# Side-chain swaps in a minibinder against a Ruoffia GIY-YIG nuclease family protein

Target, a GIY-YIG nuclease family protein from Ruoffia: MDKKSRKQLINEYKNRKPEMGIISIKNNSTKERFLDISKSIQADLNSHRFKLKANWHPNHRIQVIWNEHSEADFEFSVIKELEYEDSTVDYTEKLEAILMECLEADHYASRLNKE

Starting binder: DRREKMLEAVFDLFEEYKEKGLIEDLEDEKNMKSVLKAISKALKKKGFPIDPDSREFNEAVDFFFNLVEEELKQ

In silico complex, binder last:
């Protein structure tokens, strides 16, 4: 496999079509589920995992249970996907509607990012 | 292109980490926190929003570690 150049790596990332939807970080021991909208699912899930590993996550509750439990107790997942064609459109309103439905359906769920 | 400028700033930081031999042990807590803070500082220096909850920050972090993975694969 040939080594990719700086320009190729930047262009590939810039031009990717990320998946959108509702991300979930769940602790199976406490049943607590933390939900957020995502316009770039892989990037958001990876970044949340890194922040938790760094003891630097802005959500205090999820950081506390991360520190008290094994990483294996956590499930990082996508619970709803939003299909879209035009990446220049702002999908925030549609994603928030889906998130609201997910929050209403699960008494253990809360927002990962408090507005 | 604002997004391209953000990715360029992240790449510059990655090259600095690579030159200093710092990319092999980034997943331990102290090193992970240090690199996340370094990414935030690099973006701030270039005039980007640096809210750790922002999508721009999350993409910057993701891109940085994609570069690390690409480099270590070789």
């Amino acid at each position: 496999m040939d080594k990719k150049s700086r320009k190729q790596l930047i262009n590939e990332y810039k031009n990717r079509k990320p998946e959108m939807g509702i991300i979930s970080i769940k602790n199976n021991s406490t049943k607590e589920r933390f939900l957020d909208i995502s316009k770039s699912i892989q990037a958001d899930l990876n970044s949340h995992r890194f922040k938790l590993k760094a003891n630097w996550h802005p959500n205090h509750r999820i950081q506390v249970i991360w520190n008290e439990h094994s990483e294996a107790d956590f499930e990082f997942s996508v619970i709803k996907e939003l299909e879209y064609e035009d990446s220049t459109v702002d999908y925030t309103e549609k994603l928030e509607a889906i998130l609201m439905e997910c929050l209403e359906a699960d008494h253990y769920a809360s927002r990962l990012n408090k507005e | 292109d604002r997004r391209e400028k953000m990715l360029e700033a992240v790449f510059d930081l990655f090259e600095e980490y690579k030159e200093k031999g710092l990319i092999e042990d980034l997943e331990d807590e102290k090193n992970m926190k240090s690199v996340l803070k370094a990414i935030s500082k690099a973006l701030k220096k270039k005039g980007f929003p640096i809210d750790p909850d922002s999508r721009e920050f999350n993409e910057a972090v993701d891109f940085f570690f994609n570069l690390v993975e690409e480099e270590l694969k070789q």

All structures here were computed, so every effect on binding is a prediction rather than a measurement.

## Binder helices 1, 3 and 4

Round 1 applied E4Q+D62S. Binder Glu4 had formed a salt bridge with target Lys14, while binder Asp62 had hydrogen-bonded to target Tyr13 and Asn46. The prediction was that the pair greatly weakened binding. Gln4 retained a hydrogen bond to Lys14, but Ser62 touched only target Ala43, probably too short to replace the carboxylate.

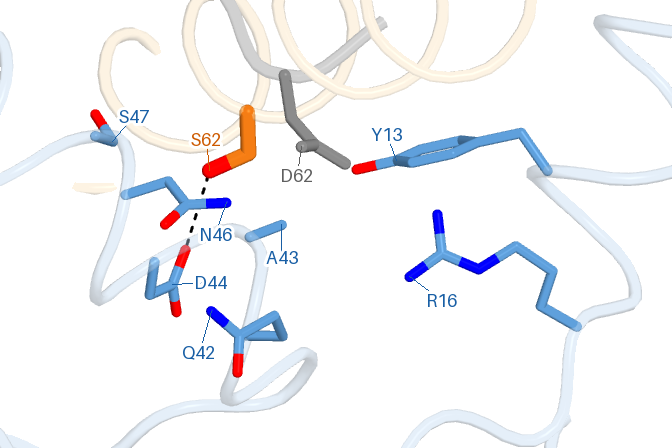
D62S near target Tyr13, Ala43 and Asn46, with the old side chain gray, the new one orange and the target blue. Here and below, any dashes link polar atoms that lie close in one sampled model; the text follows the consensus of the predictions, so the two can differ.

Round 2 tested F11Y+E29S. Binder Phe11 had rested on target Arg6, Leu9 and Ile10, and binder Glu29 on target Ala54 and Asn55. With these swaps, the modelled association seemed to deteriorate. Tyr11 contacted only Arg6 and Ser29 scarcely reached the target, so either could have been responsible.

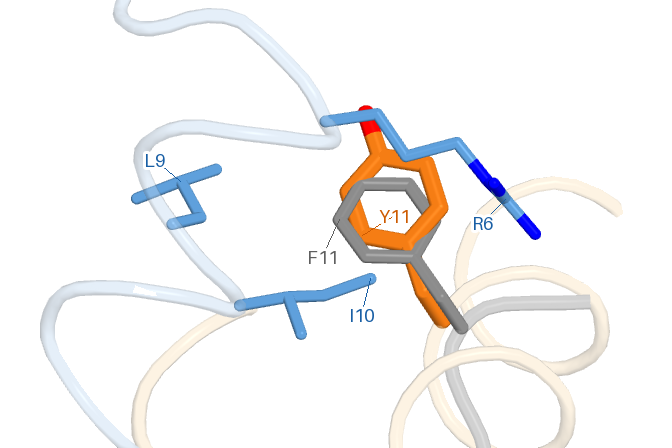
F11Y beside target Arg6, Leu9 and Ile10.

Round 3 introduced R3L+M32K. Binder Arg3 had hydrogen-bonded to the backbone of target Lys14, and binder Met32 had lain against target Phe50 and Ala54. Per the model, binding moved downward. Leu3 could not supply that bond, and Lys32 lost Ala54 while bringing a possibly unwelcome charge to a nonpolar patch.

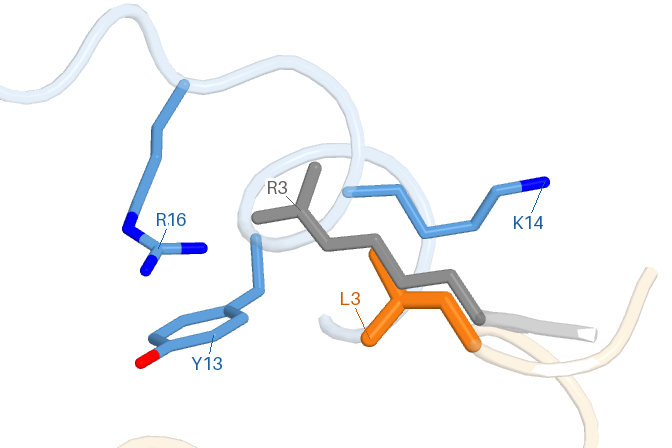
R3L beside target Tyr13, Lys14 and Arg16.

Round 4 made L7H+L36A. Binder Leu7 had nestled against target Ile10, Tyr13 and Lys14, and binder Leu36 against target Phe50, Lys51 and Trp56. A binder carrying both swaps was expected to lose much affinity. His7 kept the same neighbours but was more polar, and Ala36 no longer reached Lys51, suggesting poorer hydrophobic packing at both sites.

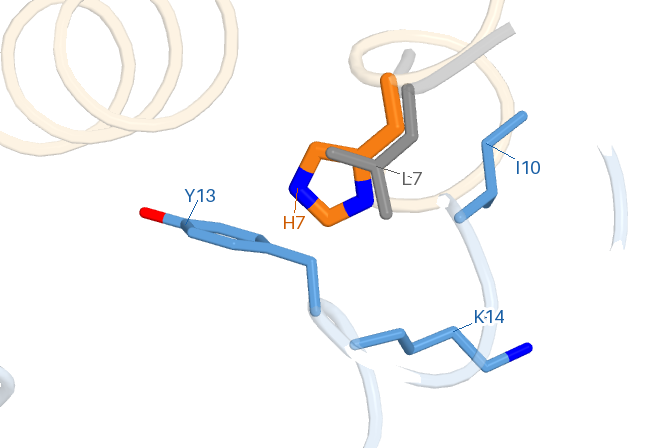
L7H against target Ile10, Tyr13 and Lys14.

Round 5 combined F11Y+F65I. Binder Phe11 had covered target Arg6, Leu9 and Ile10, and binder Phe65 had touched target Phe50. This variant was predicted to bind more tightly and became the current lead. Tyr11 again met only Arg6, whereas Ile65 reached target Asn46 as well as Phe50, and binder Val35 now met Phe50 too. Closer packing there may have helped, although neither swap was tested alone.

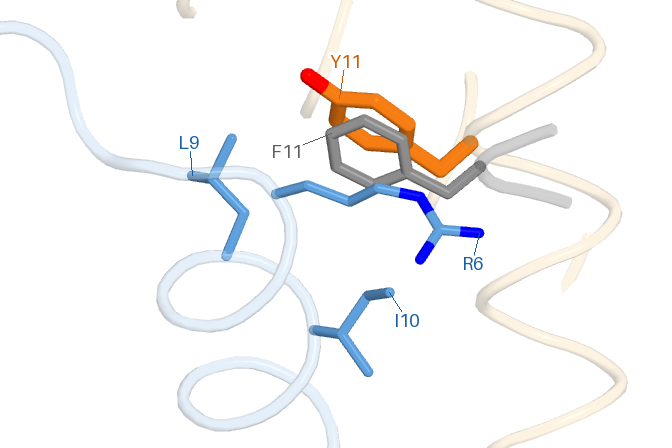
F11Y with target Arg6, Leu9 and Ile10.

## Around target Phe50 and Trp56

Round 6 tried E29Q+P52V. Binder Glu29 had touched target Ala54 and Asn55, while binder Pro52 had contacted target Trp56 and Pro58 and made a backbone hydrogen bond to target Lys51. Where these swaps were made, predicted affinity was preserved. Both new residues reproduced those contacts, which probably explained the tolerance, but the current lead stayed.

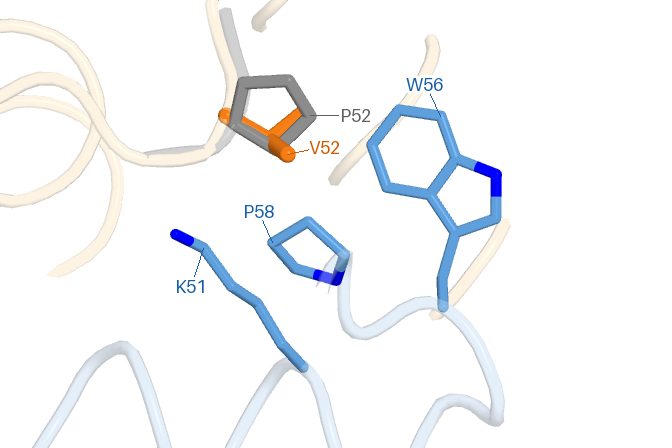
P52V near target Lys51, Trp56 and Pro58.

Round 7 examined M32D+V35F. Binder Met32 had spanned target Phe50, Lys53 and Ala54, and binder Val35 had adjoined Phe50. The model suggested much weaker binding. Asp32 lost Lys53, and Phe35 gained no partner. A carboxylate against an aromatic ring, or crowding by the larger residue, could have been costly.

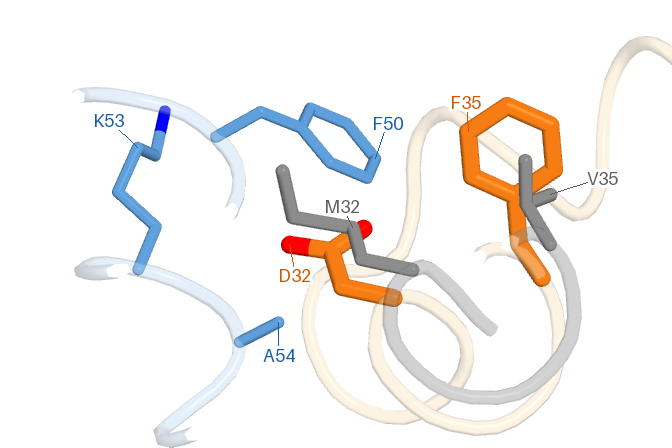
M32D+V35F around target Phe50, Lys53 and Ala54.

Round 8 paired M32Y+E59L. Binder Met32 had contacted that same patch, and binder Glu59 had leaned on target Tyr13 and bonded to it through the backbone. The computed association seemed to improve, and this variant became the current lead. Tyr32 covered Phe50, Lys53 and Ala54, Leu59 kept only the backbone bond, and binder Glu29 gained a salt bridge to target Lys53. An aromatic ring plausibly suited the patch, though its contribution was not isolated.

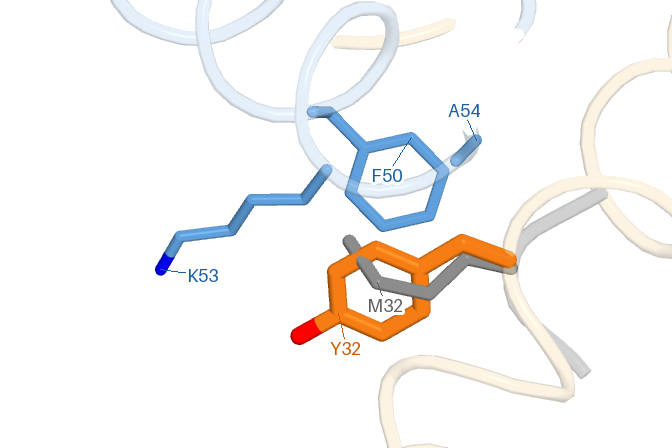
M32Y against target Phe50, Lys53 and Ala54.

Round 9 made P52D+Q74E. Binder Pro52 had engaged target Lys51 and Trp56, while binder Gln74 had only grazed target Lys3. Modelled binding moved downward from the current lead. Neither new residue held a stable contact. Since valine had been tolerated at 52, the loop apparently preferred a nonpolar side chain beside Trp56.

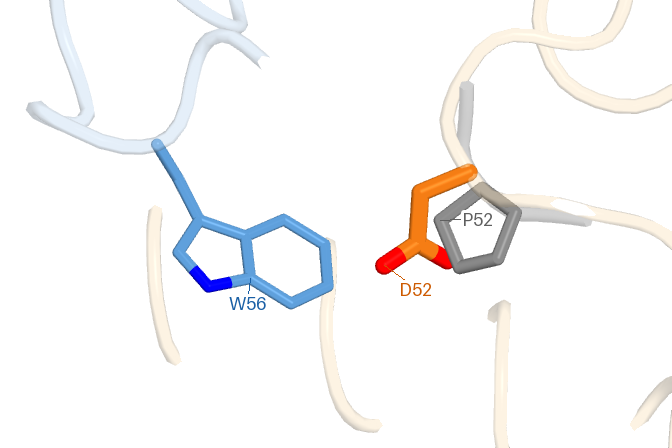
P52D near target Trp56.

## Binder helix 4

Round 10 introduced N58K+L67E. Binder Asn58 had hydrogen-bonded to target Asp44 and Lys51 and lain against target Ser47, while binder Leu67 had brushed target Leu9. With both swaps, affinity was expected to fall steeply. No reliable bound arrangement emerged, so contacts could not explain the result. Repulsion between binder Lys58 and target Lys51 was one possibility, and disruption of the binder's core by Glu67 was another.

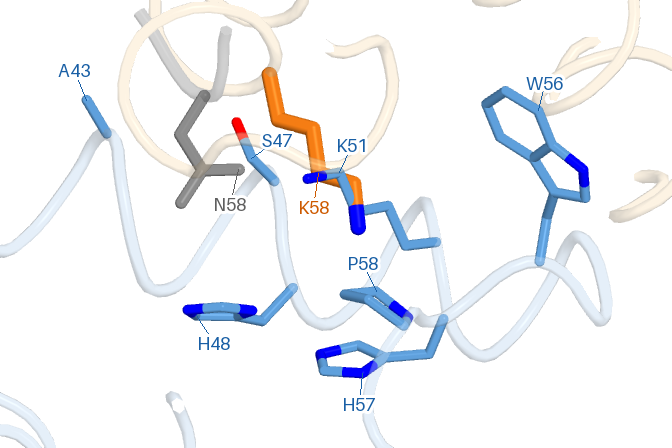
N58K, overlaid on the earlier design's pose, near target Ser47, His48 and Lys51.

Round 11 tested L59S+F63L. Binder Leu59 had made a backbone bond to target Tyr13, and binder Phe63 had bridged target Leu9, Ile10 and Tyr13. The variant was predicted to bind less tightly than the current lead. Ser59 kept the bond, but Leu63 reached only Tyr13, suggesting an underfilled hydrophobic site.

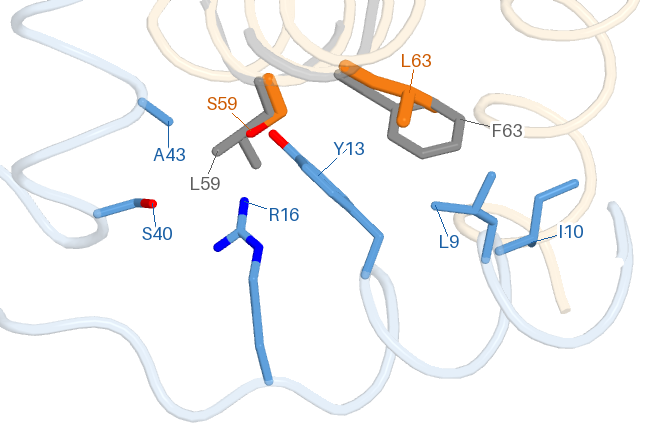
L59S+F63L near target Leu9, Ile10 and Tyr13.

Round 12 applied R55S+F63L. Binder Arg55 had formed a salt bridge with target Asp36 and a hydrogen bond to the backbone of target Ile37, while binder Phe63 had occupied the site just described. Predicted affinity slipped. Ser55 merely skimmed target Asp44, and Leu63 touched Leu9 and Tyr13 but again missed Ile10. The repeat pointed to a need for the larger ring, without proving it.

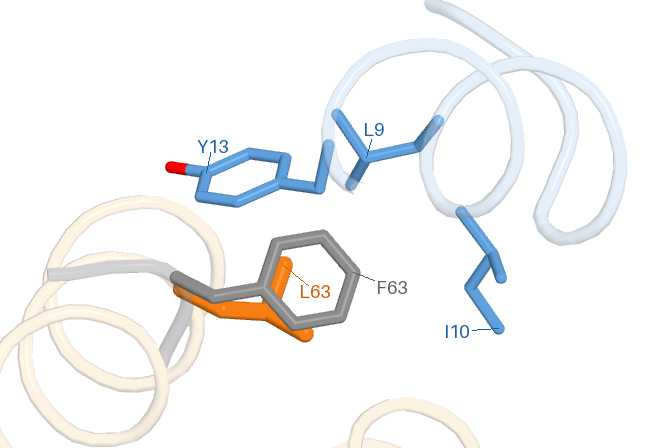
F63L beside target Leu9, Ile10 and Tyr13.

Round 13 combined E29I+F63P. Binder Glu29 had paired with target Lys53, and binder Phe63 had covered target Leu9, Ile10 and Tyr13. The prediction was a large loss of binding. Ile29 made no lasting contact, and Pro63 retained only Tyr13. Proline, which lacks a backbone amide hydrogen, may also have distorted the helix.

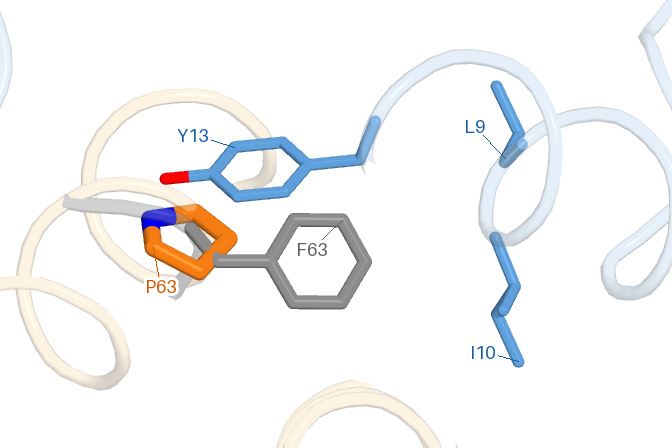
F63P beside target Leu9, Ile10 and Tyr13.

Round 14 tried E8Y+R55H. Binder Glu8 had rested on target Arg6 and Ile10, and binder Arg55 had held target Asp36 and Ile37. The modelled association seemed to hold, and the current lead was retained. Tyr8 kept the same neighbours, while His55 hydrogen-bonded to target Asp44, perhaps compensating for the lost salt bridge.

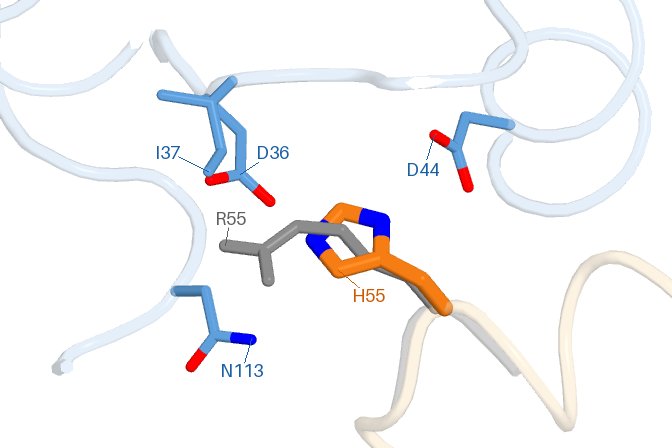
R55H among target Asp36, Ile37 and Asp44.

Round 15 made K33S+D62S. Binder Lys33 had lain along target Ala54 and Trp56, and binder Asp62 had bonded to target Tyr13 and Asn46. Per the model, binding moved downward. Ser33 hardly reached its neighbours, and Ser62 kept the Tyr13 bond but lost Asn46. That loss, also seen in round 1, suggested that aspartate served better by linking both residues.

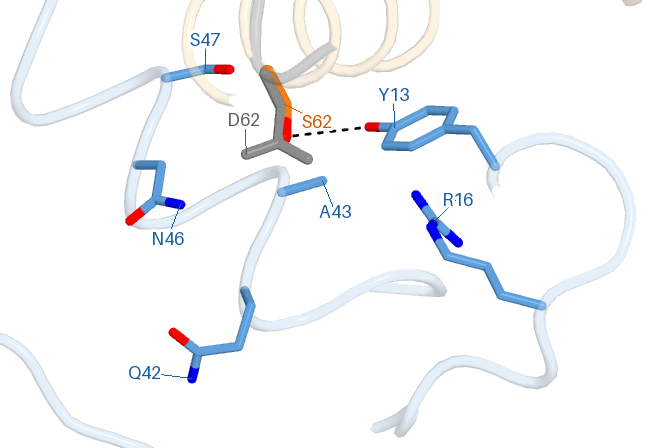
D62S near target Tyr13, Ala43 and Asn46.

## Helix 1 and the faces of helices 3 and 4

Round 16 introduced L7N+F57V. Binder Leu7 had contacted target Ile10, Tyr13 and Lys14, and binder Phe57 had met target Lys51. A binder with these swaps was expected to have far lower affinity. Asn7 kept only Ile10 and Val57 barely reached Lys51, so both probably gave up useful nonpolar surface.

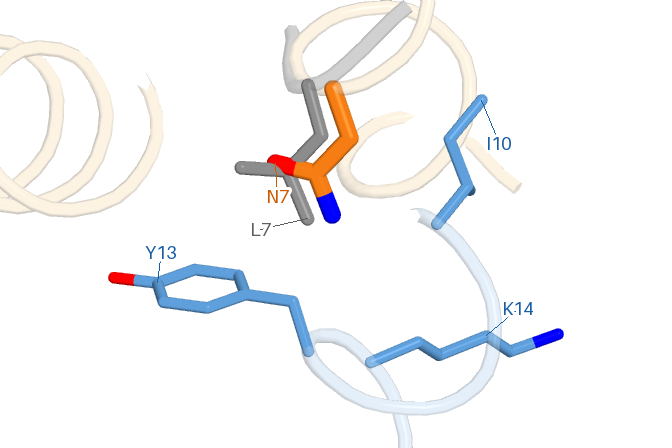
L7N near target Ile10, Tyr13 and Lys14.

Round 17 paired L7V+L59Y. Binder Leu7 had filled the same site, and binder Leu59 had bonded to target Tyr13 through its backbone. The variant was computed to bind less tightly than the current lead. Tyr59 added contact with Tyr13, but Val7 only grazed target Ile10 and Tyr13. Position 7 apparently needed reach as well as hydrophobicity.

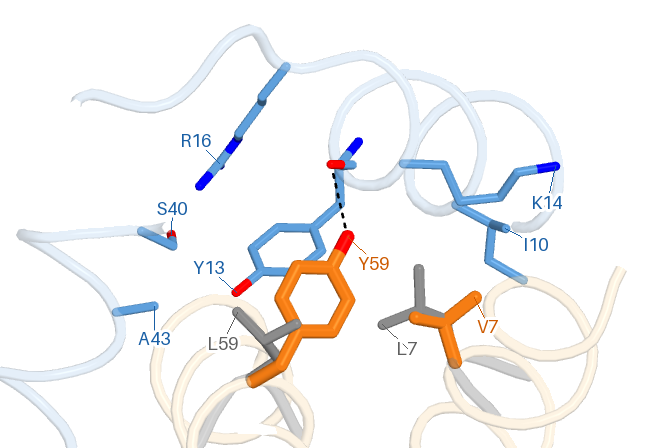
L7V+L59Y around target Ile10, Tyr13 and Lys14.

Round 18 tested Y32W+N58L. Binder Tyr32 had covered target Phe50, Lys53 and Ala54, and binder Asn58 had hydrogen-bonded to target Asp44 and Lys51. Predicted affinity was preserved, and the current lead stood. Trp32 covered the same patch, while Leu58 lay against target Asp44, Ser47, His48 and Lys51, apparently trading side-chain hydrogen bonds for packing.

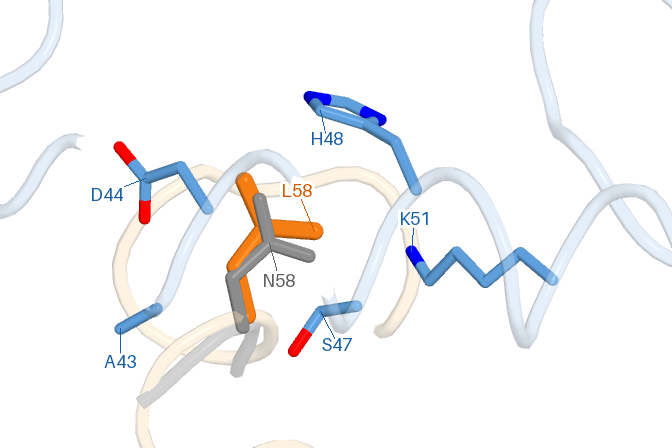
N58L among target Asp44, Ser47, His48 and Lys51.

## The complex as a whole

The best design came from round 8 and carried F11Y+M32Y+E59L+F65I. It was predicted to bind far better than the starting binder, with a confidently modelled interface.

Final binder: DRREKMLEAVYDLFEEYKEKGLIEDLEDEKNYKSVLKAISKALKKKGFPIDPDSREFNLAVDFFINLVEEELKQ

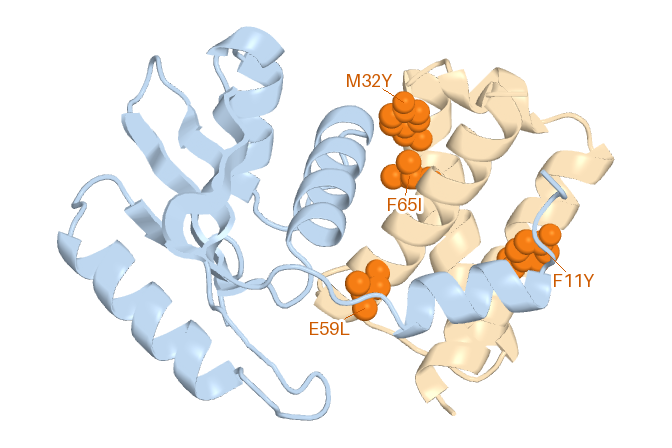
The final complex, with the target pale blue, the binder pale orange and the side chains that differ from the start as orange spheres.

Because swaps came in pairs, the preferences at individual positions remained inferences. The predictions favored covering two largely nonpolar target patches. At target Leu9, Ile10 and Tyr13, they favored binder Leu7 and Phe63 over smaller or more polar residues. Around target Phe50, Ala54 and Trp56, they favored tyrosine or tryptophan at binder position 32, leucine at 36 and proline or valine at 52, alongside Ile65, Phe57 and the long side chain of Lys33.

Between the patches, the predictions favored binder Asp62 bonding to target Tyr13 and Asn46, with asparagine or leucine at 58 and arginine or histidine at 55. Glutamate or glutamine suited position 29, and position 8 tolerated tyrosine. The changes to avoid were added charge at 32 or 52, the N58K+L67E pair, proline at 63, and shortening the side chains that reached either patch.